The binder covered a mostly β-strand surface of RNA 2',3'-cyclic phosphodiesterase from Actinomycetota, where aromatic side chains and a leucine lay among many arginines, and adjoining loops added lysines and acidic residues.

Target sequence: MSRLFVALWPPDHVVARLEELHRKDQVGARFVVPENWHVTLRFLGNADPNEVADALDRAQFAPTTVTLGPAVDVGNQRTLFVPATGTDALAAEVVDVTRHLGDEKIRERHLGHVTIARLKKGANMPRVLGELIDAQWAPAEVALVESRLHPDGARYDTLQTWPI

Starting minibinder, 74 residues: LIAAALRNKEALLEEIMRMTNAEQEAALRQMDREIDEAERNPEASGVTPEELDDIQDFFLDFVQFLSPDGFYFN

All structures and binding outcomes here came from computation, and none from experiment. The starting binder engaged the target mainly through helix 3, helix 4 and the C-terminal loop. Each variant was built on the current lead and compared with it, and only improvements were carried forward.

N74R, at the binder's C-terminus, was predicted to be harmless. The asparagine had only grazed target N76, and the arginine found no lasting partner, so there seemed to be little at stake.

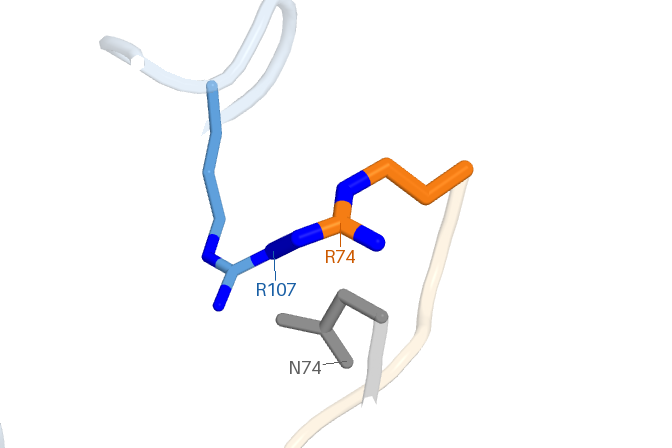
N74R near target R107, with the old binder overlaid on the new pose, the old side chain in gray, the new in orange and the target in blue. In every panel, a dashed line is a polar contact in that particular model; the discussion ignores those that don't recur across predictions.

L66A, at the end of helix 4, was expected to give a stronger binder and became the current lead. Leucine had rested against target R3, whereas alanine hydrogen-bonded to it through the backbone. Binder K9 and L13 also reached target P151, and binder I16 met target L149, suggesting that the smaller residue let helix 2 settle closer.

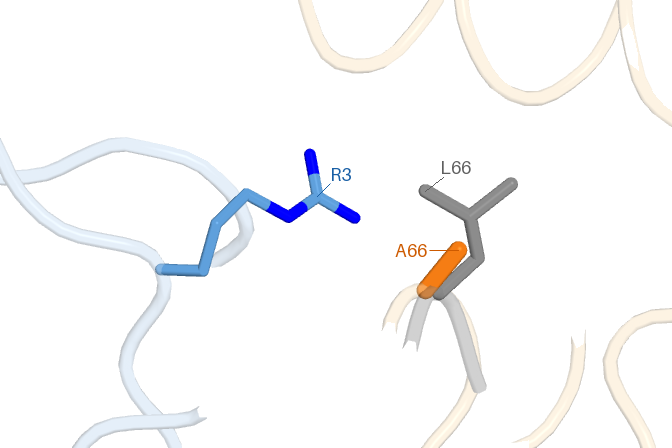
L66A beside target R3.

I16V in helix 2 left predicted binding unchanged. Valine, one carbon shorter, only brushed target L149 where isoleucine had packed against it, a loss the interface apparently absorbed.

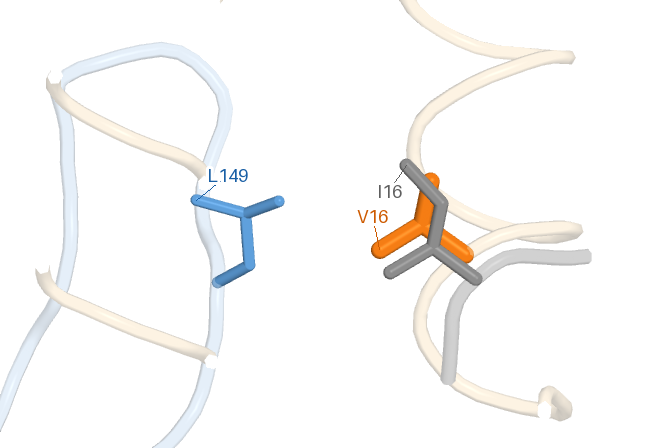
I16V beside target L149.

The helix 3 substitution E39D was predicted to be neutral. Aspartate kept the negative charge and still lay against target K121, although binder I35 lost contact with that lysine.

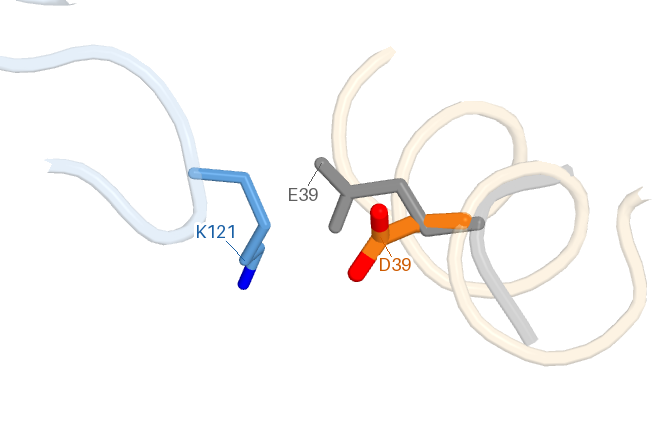
E39D beside target K121.

With D61F in helix 4, the variant was expected to be a weaker binder. Aspartate had formed a salt bridge with target R30, while phenylalanine spread over target R30, L149, P151 and G153. Helix 2 lost contacts with the same leucine and proline, so the ring may have competed with it as well as removing a charge pair.

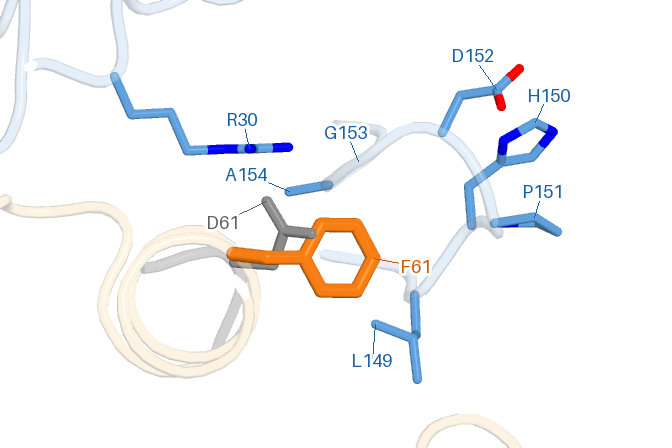
D61F with target R30 and the stretch from L149 to A154.

M19T, in the loop before helix 3, and F65L, in helix 4, were together predicted to be harmful. Threonine preserved the backbone hydrogen bond to target N46. Leucine kept its own to target S147 but lacked the ring's packing against that residue and target R3. This made F65L the likelier cause, though it was not tested alone.

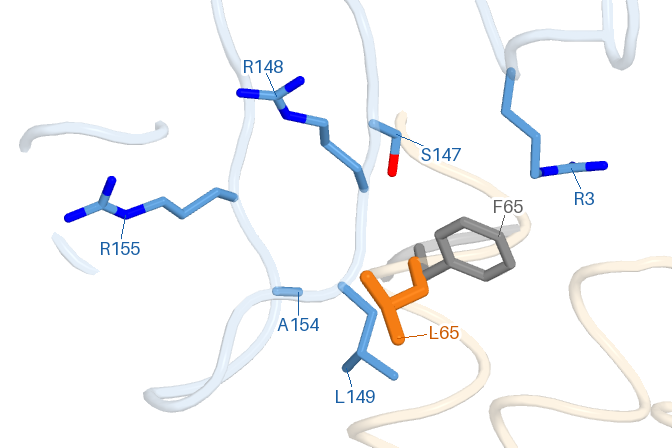
F65L with target R3, S147, R148, L149 and A154.

N21I, at the start of helix 3, made no appreciable difference to predicted binding. Asparagine's hydrogen bonds to target R3, D103 and E104 gave way to packing against target R3 and N46, perhaps a roughly even exchange.

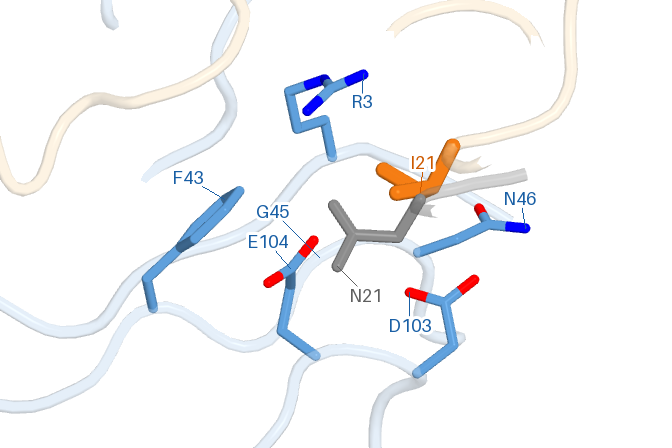
N21I among target R3, N46, D103 and E104.

Pairing the loop substitution T20S with Q64L in helix 4 was predicted to be harmless. Residue 20 stayed at the fringe, near target N46. Leucine exchanged glutamine's contact with target A154 for V32, while retaining target R118 and the backbone hydrogen bond to target Y156. The glutamine amide therefore seemed dispensable.

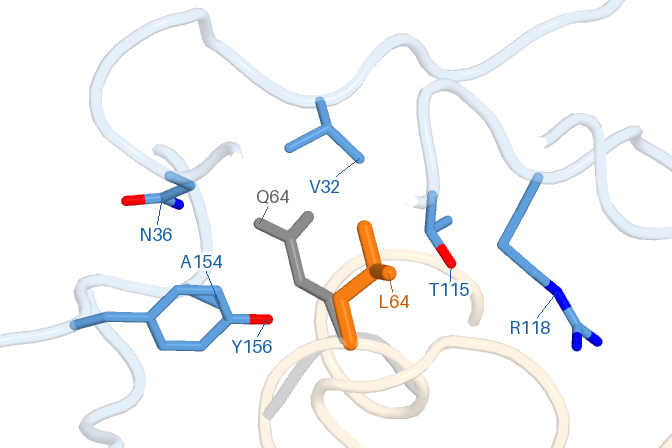
Q64L with target V32, R118, A154 and Y156.

I35F in helix 3 gave what was expected to be a weaker binder. Isoleucine had leaned on target K121, but phenylalanine made no persistent contact, and binder E39 also parted from the lysine. The larger ring may have fitted this spot poorly.

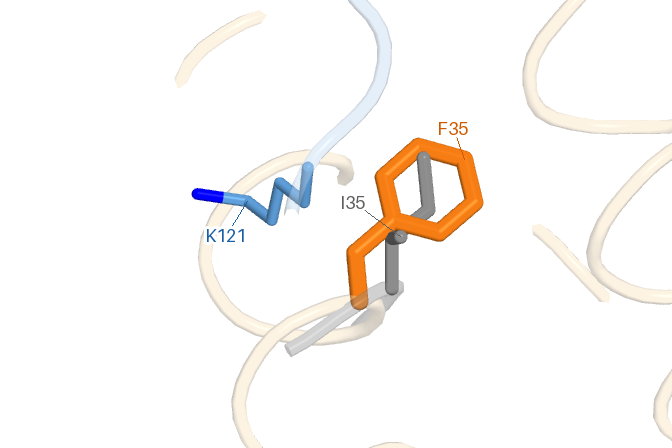
I35F near target K121.

Q64R combined with F71L, in the C-terminal loop, was predicted to be severely harmful. Arginine kept the backbone bond to target Y156 but gave up packing with target R118 and A154, while leucine retained target H113 and lost target F81. A positive charge near target R118 could have been unfavorable, although its effect could not be separated from the loss of the ring.

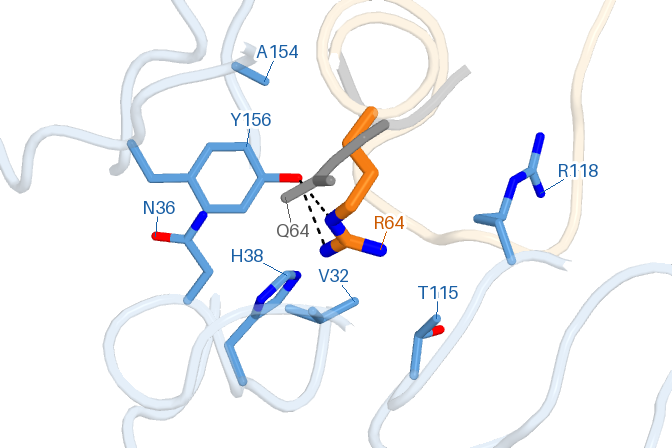
Q64R with target V32, R118, A154 and Y156.

The T20R variant was expected to be a weaker binder. Like threonine, arginine only skimmed target N46, so the local contacts did not explain the result. Elsewhere, binder K9, I16 and Q24 lost contacts with target P151, L149 and R3, respectively.

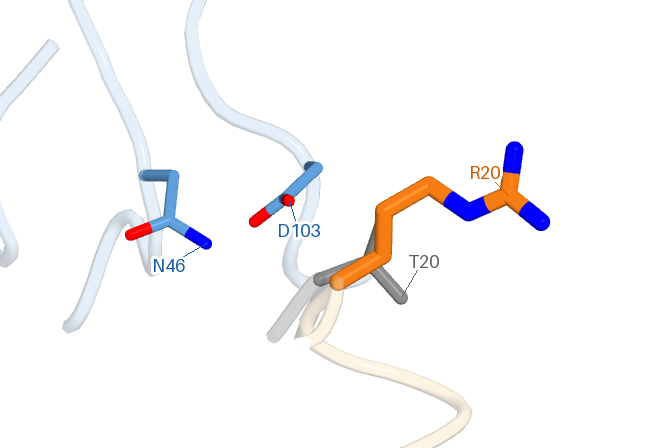
T20R near target N46 and D103.

L13V in helix 2 and Q64A in helix 4 were jointly predicted to be helpful, and both entered the current lead. Valine held on to target L149 and P151 and added H150. Alanine shed glutamine's packing but maintained the backbone bond to target Y156, and binder F58 now reached target L149. Smaller side chains may have allowed a closer fit, but neither substitution could be credited alone.

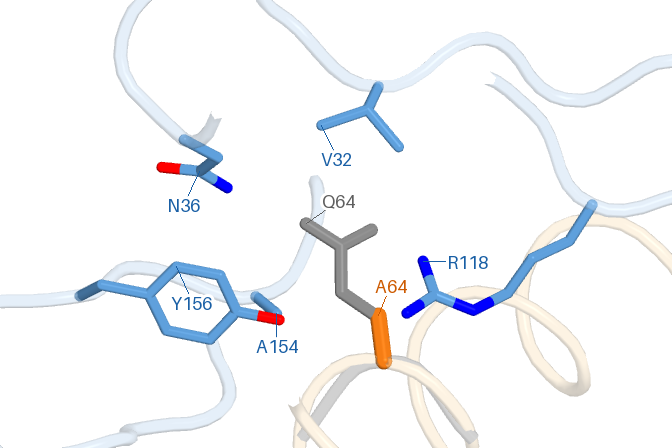
Q64A with target V32, R118, A154 and Y156.

The adjacent helix 3 substitutions Q24S and E25K were expected to make a stronger binder and were carried forward. Serine still hydrogen-bonded to target R3, without glutamine's packing. Glutamate had lacked a stable partner and, in the starting design, lay near the like charge of target E104, with which lysine now formed a salt bridge. Charge complementarity was a plausible explanation, though the serine may have contributed.

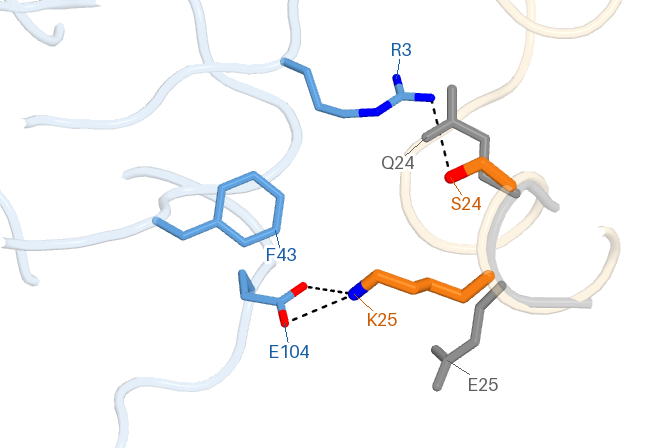
Q24S and E25K with target R3, F43 and E104.

P68N, in the loop after helix 4, was predicted to be harmful. Proline had nestled against target F5, F43 and Y156, with backbone hydrogen bonds to target H38 and T40. Asparagine kept only the phenylalanine contacts. Proline's rigid, nonpolar ring probably both suited the aromatic patch and held the backbone in place.

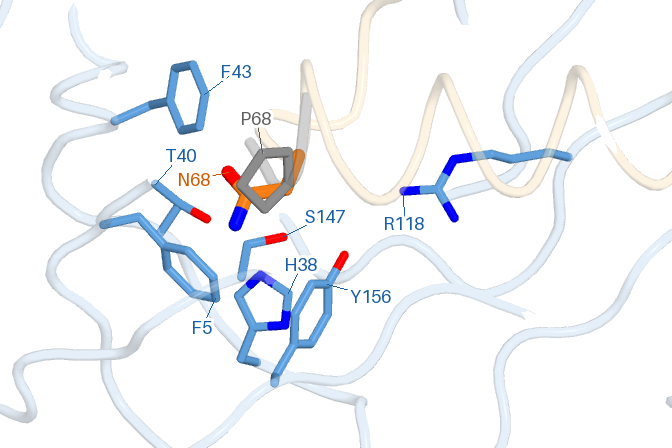
P68N among target F5, H38, T40, F43 and Y156.

A variant carrying D57T in helix 4 and F71Y was expected to bind about as well as the current lead. Threonine replaced the salt bridge to target K120 with a hydrogen bond, which may have been an adequate substitute. Tyrosine stayed against target R107 but lost phenylalanine's contacts with target L111 and H113.

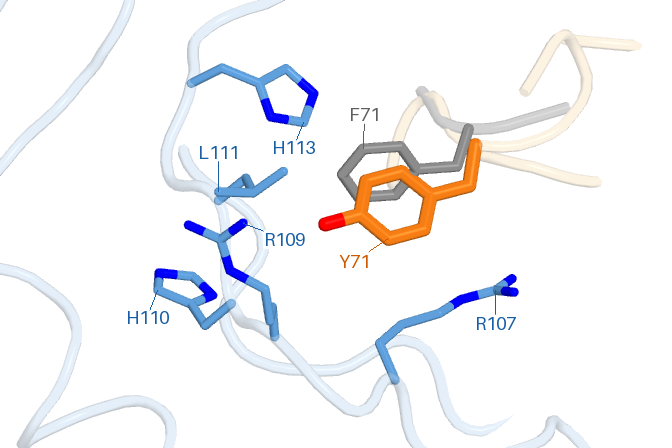
F71Y with target R107, L111 and H113.

L60Q in helix 4, together with F71Q, was predicted to be harmless. Glutamine 60 still lay along target R30 and R118, and a hydrogen bond to the target L119 backbone replaced packing with L119 and K120. Glutamine 71 left target L111 and H113 but added a backbone bond to target R107. The new polar contacts may have offset the lost nonpolar ones.

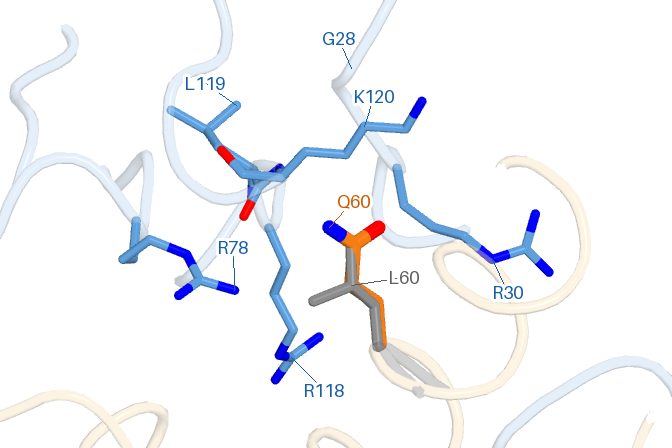
L60Q with target R30, R118, L119 and K120.

A weaker binder was expected from D36P in helix 3 combined with P68S. Proline removed the salt bridge to target K121 and, lacking a backbone NH, may have disturbed the helix. Serine retained only target F43 among the former partners of residue 68. Either change could have been responsible, though the second echoed P68N.

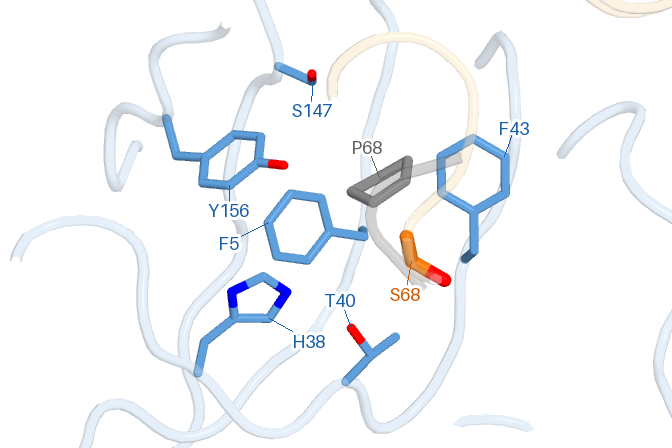
P68S among target F5, H38, T40, F43 and Y156.

V13I with F65Y was predicted to be neutral. Isoleucine touched target L149, H150 and P151 just as valine had, and tyrosine reproduced phenylalanine's contacts with target R3 and S147 to L149. Both sites appeared to accommodate a small addition.

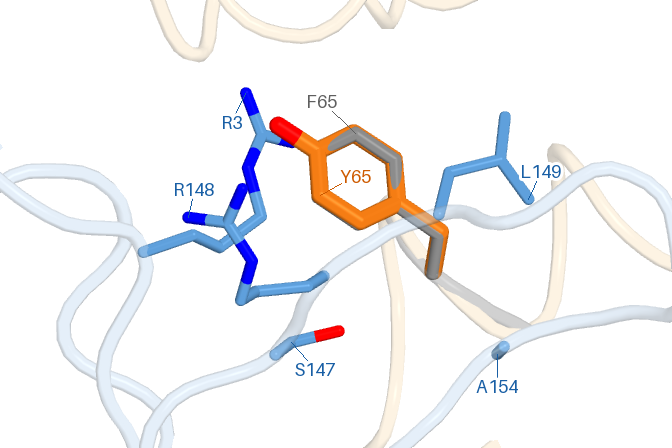
F65Y with target R3, S147, R148, L149 and A154.

L60Y and F65W, both in helix 4, were predicted to be harmful in combination. Tyrosine hydrogen-bonded to the backbone of target G28 and A29 but lost leucine's contacts with target L119 and K120. Tryptophan kept phenylalanine's partners and added a hydrogen bond to the target S147 backbone. These contacts did not clearly account for the decline, although the combined bulk may have been awkward.

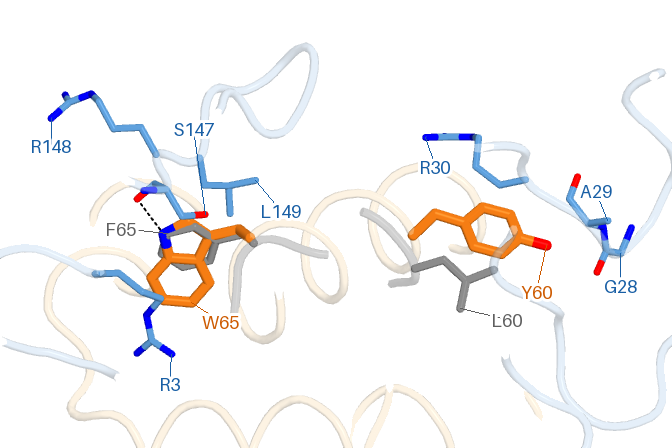
F65W and L60Y with target R3, G28, A29, R30 and S147 to L149.

The best design overall carried L13V, Q24S, E25K, Q64A and L66A. It was expected to be a far stronger binder than the starting design, and its interface was modelled with confidence.

Final sequence: LIAAALRNKEALVEEIMRMTNAESKAALRQMDREIDEAERNPEASGVTPEELDDIQDFFLDFVAFASPDGFYFN

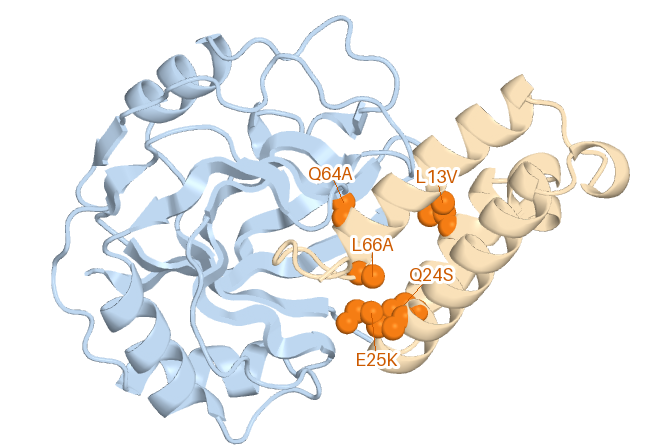
The final complex, with the target in pale blue, the binder in pale orange and side chains that differ from the start as orange spheres.

Taken together, the predictions favored a binder anchored by proline at 68, against target F5, F43 and Y156, and by phenylalanine or tyrosine at 65, against target R3 and S147 to L149. They favored alanine at 66 and, in paired substitutions, alanine at 64 with valine at 13, and serine at 24 with lysine at 25. Modest aliphatic side chains at 13 and 16 suited the surface around target L149. The preferred charges complemented the target, with lysine at 25 facing its E104, aspartate at 61 facing its R30, and further acidic residues facing its K120 and K121. Binder positions 21, 39, 57 and 74 tolerated the changes tried, as did 60 with glutamine and 71 with tyrosine or glutamine.

The predictions disfavored replacing binder P68, placing phenylalanine at 35 or 61, and placing arginine at 20. With less certainty, because each came with another substitution, they also argued against arginine at 64, leucine at 71, proline at 36, tyrosine at 60, and leucine or tryptophan at 65.